# Designing a nanobody against RuvA

The target is the Holliday junction branch migration complex subunit RuvA from Acidaminobacter.

Target sequence: MYEYFRGVVAVLHPDRVILEVGNIGYSISTSATSAMACKVGETVTFFTSLIVREDSMTLVGFSTEDELKVFRLLTTVSGIGAKVAIGALSGIHYLELTRMIILGDADGLMKAPGVGKKTAQRIVLELRDKFSKTLSALPEADGFSMPKNVGVVSDAIEAMIALGYRKSDVEKIISRIDSRDLTVEDVIRQALGLMAVL

Starting nanobody, numbered sequentially along the chain: QVQLVESGGGLVQAGGSLRLSCAASGSSSTFDVPGWYRQAPGKQRELVAAIILEIIILYADSVKGRFTLSRDNAKNTVYLQMNSLKPEDTAVYYCNVKQDRHYWGQGTQVTVSS

Structure prediction before any mutation:
């Protein structure tokens, strides 16, 4: 509905900006990063998403279009709403968040307020699965290679489920593995080793 | 219908730079997997760079560190900044975007002399 708002910063809070547009003050929930990127009295553009619930409407927005895209990506994850996503973007710059997700760095994600171990693991699992599916939408072409561990966790989970392990057990064990710079085979080998102790 | 126009190609000496542009017309929607592809004579078309999930940029290994993909959504334009060009980069460069189907530009020639 509302793609962006361009106006004067009337009031600035750590988690909210009041943007005056045509004599109307719009309250926009935002990250600390976006709030710190502007000053009272400055004309800025905020890229927005309107969140409509049965009993509320909340305008969420960011000073860059890319930060909004990462916000939307985070909210596609089961159990992650706007508040948790804004918290993550306030604790970790959106480019670092994207890098951590691609690399499967759940421990890095936990540095963000409101992101516990279970939430971080879910972010990595679900978003790396989306990466793998999106790659199939590329037109047929040679010469591309994946970043080393993109899809590694998802592929390892699928392989172990095919071997007869329960999905919940596999996900729990694989979340303990630092998969950065590991192959699918390496992740599976480590996961099988951990499951043999349990 | 989506129409794509590539520009910015040409002849350049090895070590030089070019900036390719791909302007989309006839649509105001965001595109899935906007990217650049290239085809050298007698070779198959290969991926150079693409954006996935709106924010993640994938590069072919042969261009990492030398090429930079970016976009300007307000202009419906995708850019490829090509630095430290090599004779091996000589090809016709095509942009591609996806909406209901894949749309290809007509291509722009890049020639890198040794």
């Amino acid at each position: 509905m509302y793609e962006y708002f361009r106006g004067v910063v009337a009031v600035l809070h750590p988690d909210r900006v009041i943007l005056e547009v045509g004599n109307i003050g719009y309250s926009i929930s935002t990250s600390a990063t976006s709030a710190m990127a502007c000053k009272v009295g400055e004309t800025v553009t905020f890229f927005t998403s309107l969140i409509v619930r049965e009993d509320s409407m909340t305008l969420v927005g960011f000073s860059t279009e890319d930060e909004l895209k990462v916000f939307r990506l985070l909210t596609t994850v089961s159990g992650i709403g706007a508040k948790v996503a804004i918290g993550a973007l306030s604790g970790i710059h959106y480019l670092e968040l994207t890098r951590m997700i691609i690399l499967g760095d759940a421990d890095g994600l936990m540095k963000a307020p409101g992101v516990g171990k279970k939430t971080a693991q879910r972010i990595v699992l679900e978003l790396r699965d989306k990466f793998s599916k999106t790659l199939s939408a590329l037109p047929e072409a040679d010469g591309f290679s994946m970043p080393k561990n993109v899809g590694v966790v998802s592929d390892a989970i699928e392989a172990m489920i095919a071997l007869g392990y329960r999905k919940s057990d596999v996900e729990k064990i694989i979340s303990r593995i630092d998969s950065r710079d590991l192959t699918v085979e390496d992740v599976i080998r480590q996961a099988l080793g951990l499951m043999a102790v349990l | 219908q989506v129409q794509l126009v590539e520009s910015g190609g040409g002849l350049v000496q090895a070590g030089g730079s070019l900036r390719l542009s791909c302007a989309a017309s006839g649509s105001s929607s965001t595109f899935d997997v906007p990217g650049w592809y290239r085809q050298a004579p007698g070779k198959q078309r290969e991926l150079v760079a693409a954006i996935i999930l709106e924010i993640i940029i994938l590069y072919a290994d042969s261009v990492k560190g030398r090429f930079t993909l970016s976009r300007d959504n307000a202009k419906n334009t995708v850019y490829l900044q090509m630095n430290s060009l090599k004779p091996e980069d000589t090809a016709v460069y095509y942009c591609n975007v996806k909406q209901d189907r894949h749309y290809w530009g007509q291509g722009t020639q890049v020639t890198v002399s040794s």

All structures here are computer models of target and binder, and the binding outcomes are predictions drawn from them rather than measurements.

## Ile55→Tyr

In our computational screen, Ile55→Tyr in the binder's CDR2 was predicted to weaken binding. Neither this variant nor the starting design docked convincingly, so no contacts could explain the decline. The starting design remained the running best.

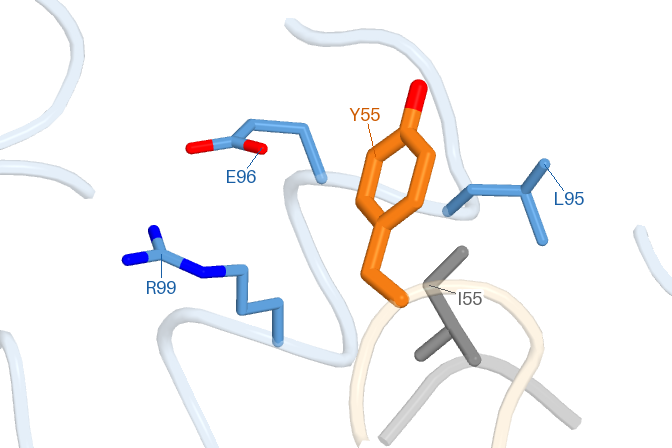
Ile55→Tyr beside target Leu95, Glu96 and Arg99, with the old binder overlaid on the new pose (old side chain gray, new orange, target blue). These views use one predicted model apiece and draw its polar contacts as dashes; the text follows the consensus of the predictions, so the two can differ.

## Asn96→Phe/His102→Asn

The predicted effect of Asn96→Phe/His102→Asn, both in CDR3, was strongly favorable. A well-defined complex emerged, with Phe96 packed against Leu138 and Pro139 in a target loop and Asn102 only grazing Pro139. An aromatic ring plausibly suits those nonpolar residues better than an amide, although the two mutations were not separated. This variant became the running best.

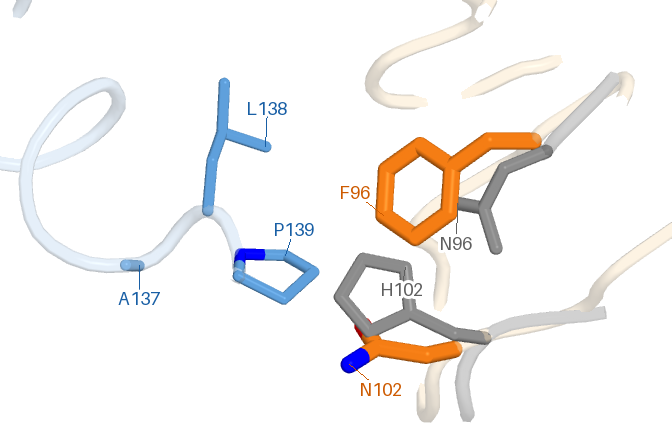
Asn96→Phe/His102→Asn with target Ala137, Leu138 and Pro139.

## Ile52→Val/Ile55→Asn

In silico, the Ile52→Val/Ile55→Asn variant's affinity fell far below the running best, and its pose became uncertain. In CDR2, Ile52 had rested on target Phe131 and Thr134, and Ile55 on target Asp66, Val70 and Thr98. Shortening one side chain and making the other polar may have removed too much greasy surface from these helical sites. The pair was dropped.

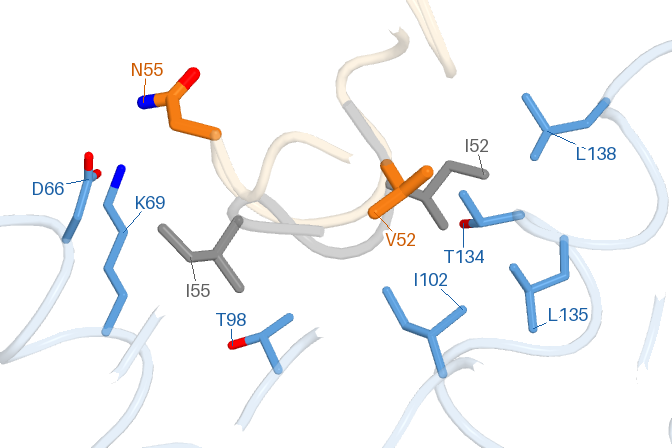
Ile52→Val/Ile55→Asn with target residues including Asp66, Thr98, Thr134 and Leu135.

## Ile52→Trp

Our screen predicted that Ile52→Trp would weaken binding. The indole kept target Phe131 and Thr134 and added Ile102, Ser132 and Leu135, but the pose shifted. Binder Ser29 and Thr30 gained hydrogen bonds to target Asp66, while binder Leu53 left target Leu73 and Lys130, and binder Arg45 left target Glu140. The bulky ring probably made room for itself at the expense of better packing elsewhere. Ile52 was kept.

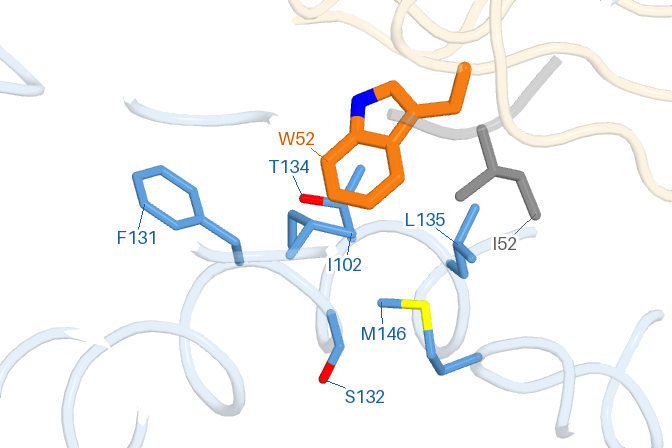
Ile52→Trp among target Ile102, Phe131, Thr134 and Leu135, with the old binder overlaid on the new pose.

## Leu58→Pro/Lys98→Arg

For Leu58→Pro/Lys98→Arg, the computed effect on binding was strongly unfavorable, and no reliable pose remained. Leu58 in CDR2 had lain against target Phe144, and Lys98 in CDR3 against target Ala137 and Leu138. Proline lacks a backbone NH and may have distorted the binder's strand, but this pair alone could not establish the cause. It was not carried forward.

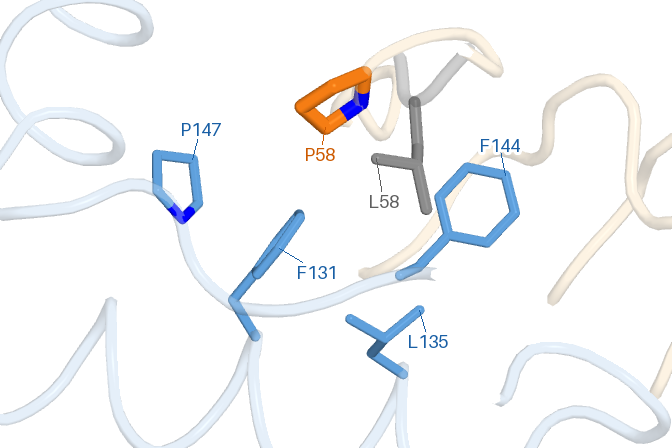
Leu58→Pro near target Phe131, Leu135 and Phe144, with the variant overlaid on the earlier pose.

## Tyr59→Ile/Asn102→Val

In silico, the Tyr59→Ile/Asn102→Val variant's affinity was on par with the running best, which stayed in place. Position 59 in CDR2 only brushed target Phe144 with either side chain. Val102 packed more fully on target Pro139, but binder Phe96 lost that same contact and binder Arg45 came away from target Glu140. The gain and losses may have canceled.

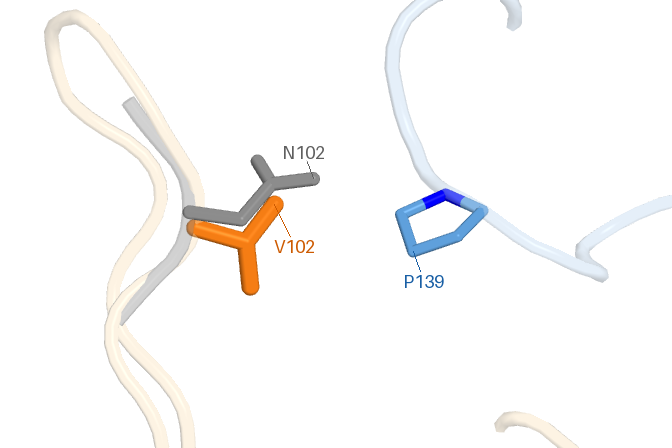
Asn102→Val beside target Pro139, with the old binder overlaid on the new pose.

## Ile55→Val/Asp100→Gly

Our screen predicted essentially unchanged binding for Ile55→Val/Asp100→Gly, and the pair was set aside. Val55 held target Asp66 and Val70 and traded Thr98 for Lys69, while binder Asn73 lost its hydrogen bond to target Glu65. Position 100 in CDR3 had no lasting target contact before or after. A smaller branched hydrophobe seemed adequate at 55.

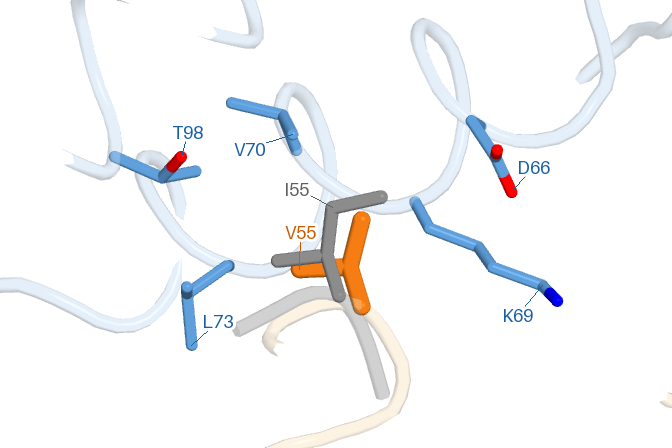
Ile55→Val with target Asp66, Lys69, Val70 and Thr98.

## Leu58→Ile

The predicted effect of Leu58→Ile on binding was favorable. Leucine had packed on target Phe144, whereas isoleucine reached both Phe144 and Phe131. Binder framework residue Leu47 also gained contact with target Ala141. Branching closer to the backbone apparently fitted the same nonpolar volume better against the two rings. This variant became the running best.

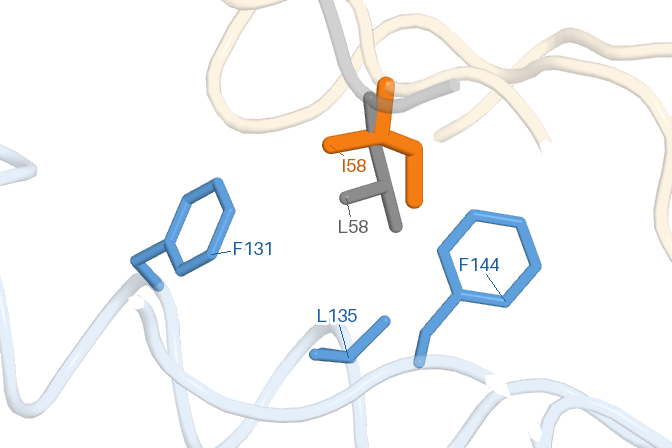
Leu58→Ile with target Phe131, Leu135 and Phe144.

## Leu53→Ile

In silico, the Leu53→Ile variant's affinity declined relative to the running best. Both isomers at this CDR2 position packed on target Leu73, Lys130 and Phe131, and binder Val33 and Ile55 even gained contacts. The contacts therefore did not explain the decline, though leucine's shape may simply fit better. Leu53 was kept.

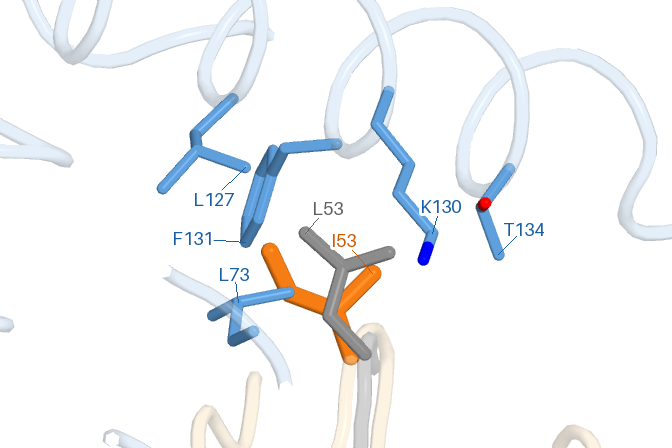
Leu53→Ile with target Leu73, Lys130 and Phe131.

## Lys98→Arg

In our screen, Lys98→Arg was predicted to leave binding about the same. Lysine had packed on target Ala137 and Leu138, while arginine only skimmed Ala137. Lys98 was retained. The tolerance of arginine suggested that proline had been the main problem in Leu58→Pro/Lys98→Arg.

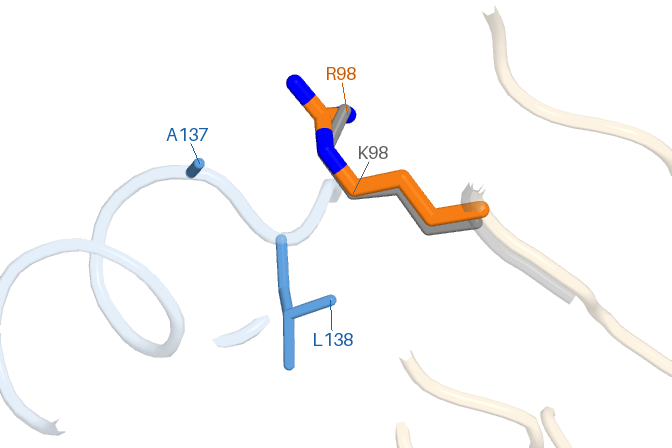
Lys98→Arg beside target Ala137 and Leu138.

## Ile55→Val/Lys98→Arg

The computed effect of Ile55→Val/Lys98→Arg was neutral, leaving the running best in place. Valine matched isoleucine's contacts with target Asp66 and Val70. Arg98 made only glancing contact with target Thr134 and Ala137, and binder Tyr37 gained packing on target Glu140. Both mutations preserved side-chain character, which probably explained the tolerance.

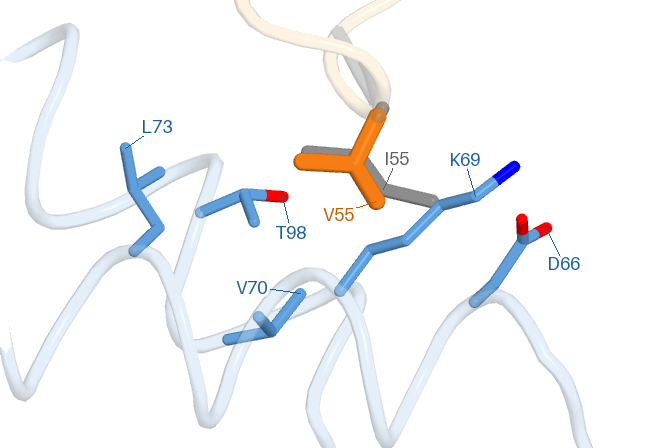
Ile55→Val with target Asp66, Lys69 and Val70.

## Lys98→Arg/Gln99→Lys

In silico, the Lys98→Arg/Gln99→Lys variant's affinity was level with the running best, and it was not adopted. Arg98 loosened the contacts with target Ala137 and Leu138. Neither glutamine nor lysine at CDR3 position 99 engaged the target consistently, so the added charge seemed to have no partner.

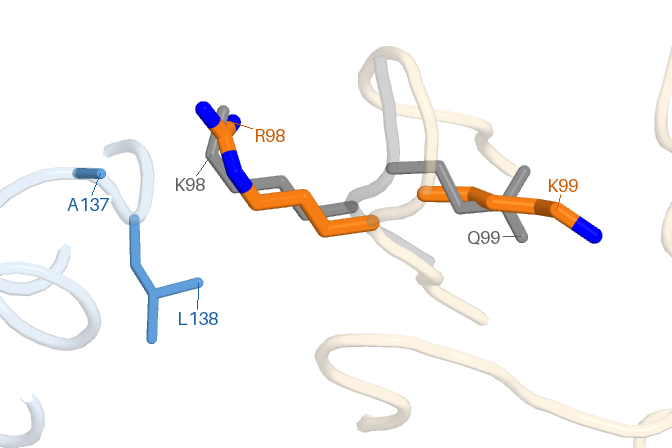
Lys98→Arg/Gln99→Lys near target Ala137 and Leu138.

## Lys98→Trp

Our screen predicted weaker binding for Lys98→Trp, so lysine stayed. Tryptophan gave up the packing on target Ala137 and Leu138 and found no stable replacement. A flexible, positively charged chain seemed to suit this junction of helix and loop better than a rigid ring.

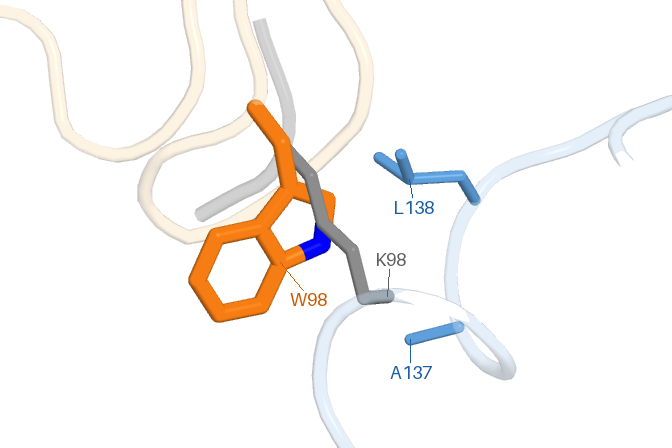
Lys98→Trp beside target Ala137 and Leu138.

## Lys98→Arg/Asp100→Gly

For Lys98→Arg/Asp100→Gly, the predicted effect on binding was negligible, and the running best stood. Arg98 again just grazed target Ala137, and binder Tyr37 picked up target Glu140. Position 100 stayed clear of the interface, which was probably why removing its charge mattered little.

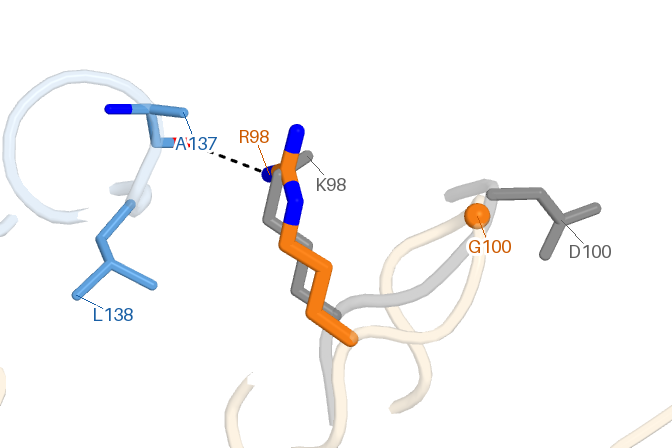
Lys98→Arg/Asp100→Gly near target Ala137 and Leu138.

## Tyr59→Trp/Asn102→Lys

In silico, the Tyr59→Trp/Asn102→Lys variant's affinity dropped far below the running best, and it was discarded. Trp59 still only brushed target Phe144, and Lys102 added a faint contact with target Ala137 to the one with Pro139. Binder Arg45 lost its packing on target Glu140, but that had also happened in Tyr59→Ile/Asn102→Val without a net penalty. The contacts left so large a drop unexplained.

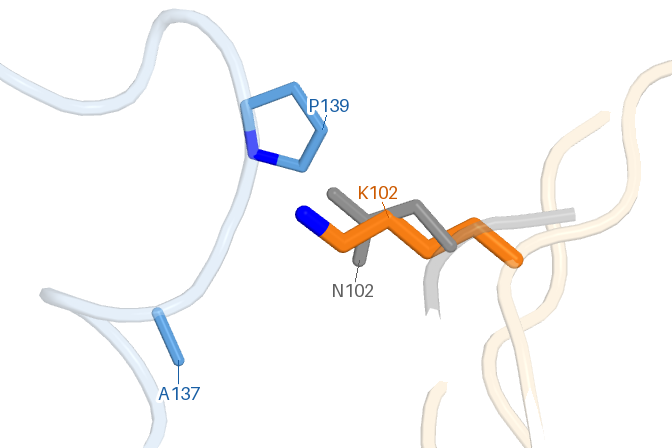
Asn102→Lys beside target Ala137 and Pro139.

## Ile52→Asp/Ile58→Tyr

Our screen predicted that Ile52→Asp/Ile58→Tyr would weaken binding greatly, and the variant had no dependable pose. Ile52 had packed on target Phe131, Thr134 and Leu135, and Ile58 on target Phe131 and Phe144. Burying a carboxylate in such a nonpolar patch is costly, and tyrosine may have crowded the rings, so either mutation could have contributed. Both isoleucines were kept.

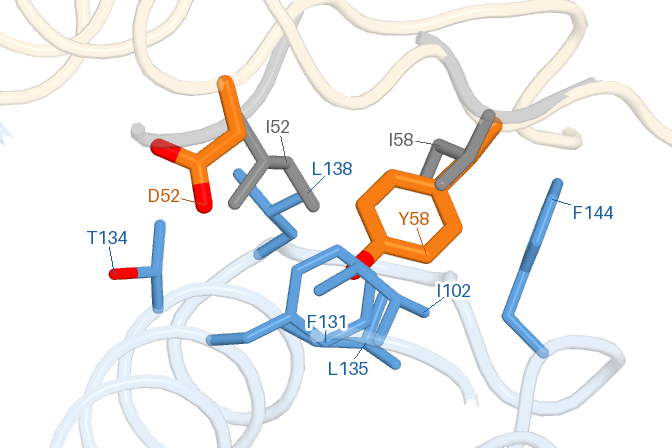
Ile52→Asp/Ile58→Tyr near target Phe131, Thr134, Leu135 and Phe144, with the variant overlaid on the earlier pose.

## Ile58→Met/Lys98→Phe

The computed effect of Ile58→Met/Lys98→Phe was unfavorable, and the pair was dropped. Met58 kept target Phe131 and Phe144 and added Leu135, while binder Tyr37 gained target Glu140. Phe98, like tryptophan earlier, lost hold of target Ala137 and Leu138. That parallel pointed toward position 98, although methionine was never tested alone.

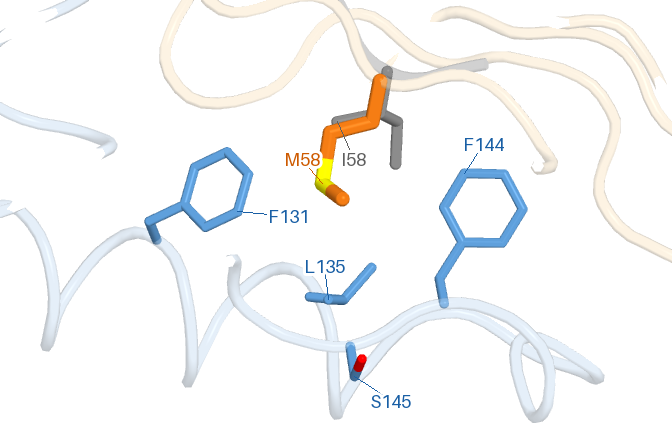
Ile58→Met with target Phe131, Leu135 and Phe144.

## What the predictions favor

The best design overall carried Leu58→Ile/Asn96→Phe/His102→Asn. It had a confidently modeled interface and was predicted to bind far better than the starting nanobody.

Final sequence: QVQLVESGGGLVQAGGSLRLSCAASGSSSTFDVPGWYRQAPGKQRELVAAIILEIIIIYADSVKGRFTLSRDNAKNTVYLQMNSLKPEDTAVYYCFVKQDRNYWGQGTQVTVSS

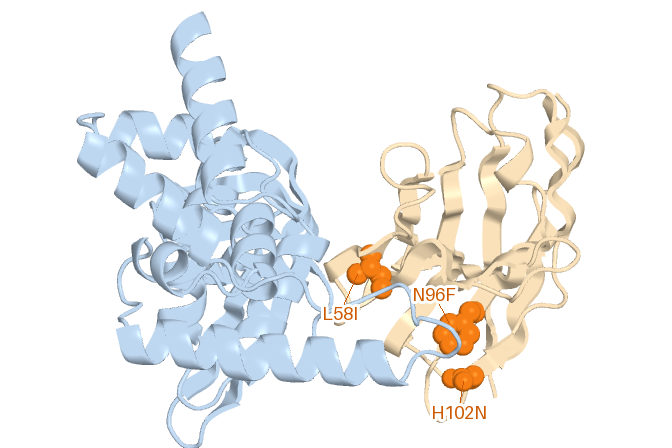
The final complex, with the target pale blue, the binder pale orange and the side chains changed from the start as orange spheres.

The predictions favored medium-sized aliphatic side chains in CDR2. Binder Ile52, Leu53, Ile56 and Ile58 all packed on target Phe131, with Ile56 also reaching target Thr98 and Ile102, and Ile58 reaching target Phe144. Shape mattered, since leucine was preferred at 53 and isoleucine at 58. Either isoleucine or valine served at 55, against target Asp66 and Val70.

The target loop from Leu138 to Phe144 formed a second, largely nonpolar site, met by binder Val33, Leu47, Phe96 and Trp104. Polar contacts completed the model: binder Tyr37 hydrogen-bonded to the backbone of target Pro139, binder Arg45 formed a salt bridge with target Glu140, and binder Asn73 hydrogen-bonded to target Glu65. Position 98 did best with lysine or arginine, while the mutations tried at 99 and 100 made little difference.

The models argued against tryptophan at 52 and aromatic rings at 98. Less specifically, they disfavored the pairs that put proline, a charge or polar groups into the CDR2 patch, as well as Trp59 with Lys102. Against this target, they favored a close hydrophobic fit over added bulk.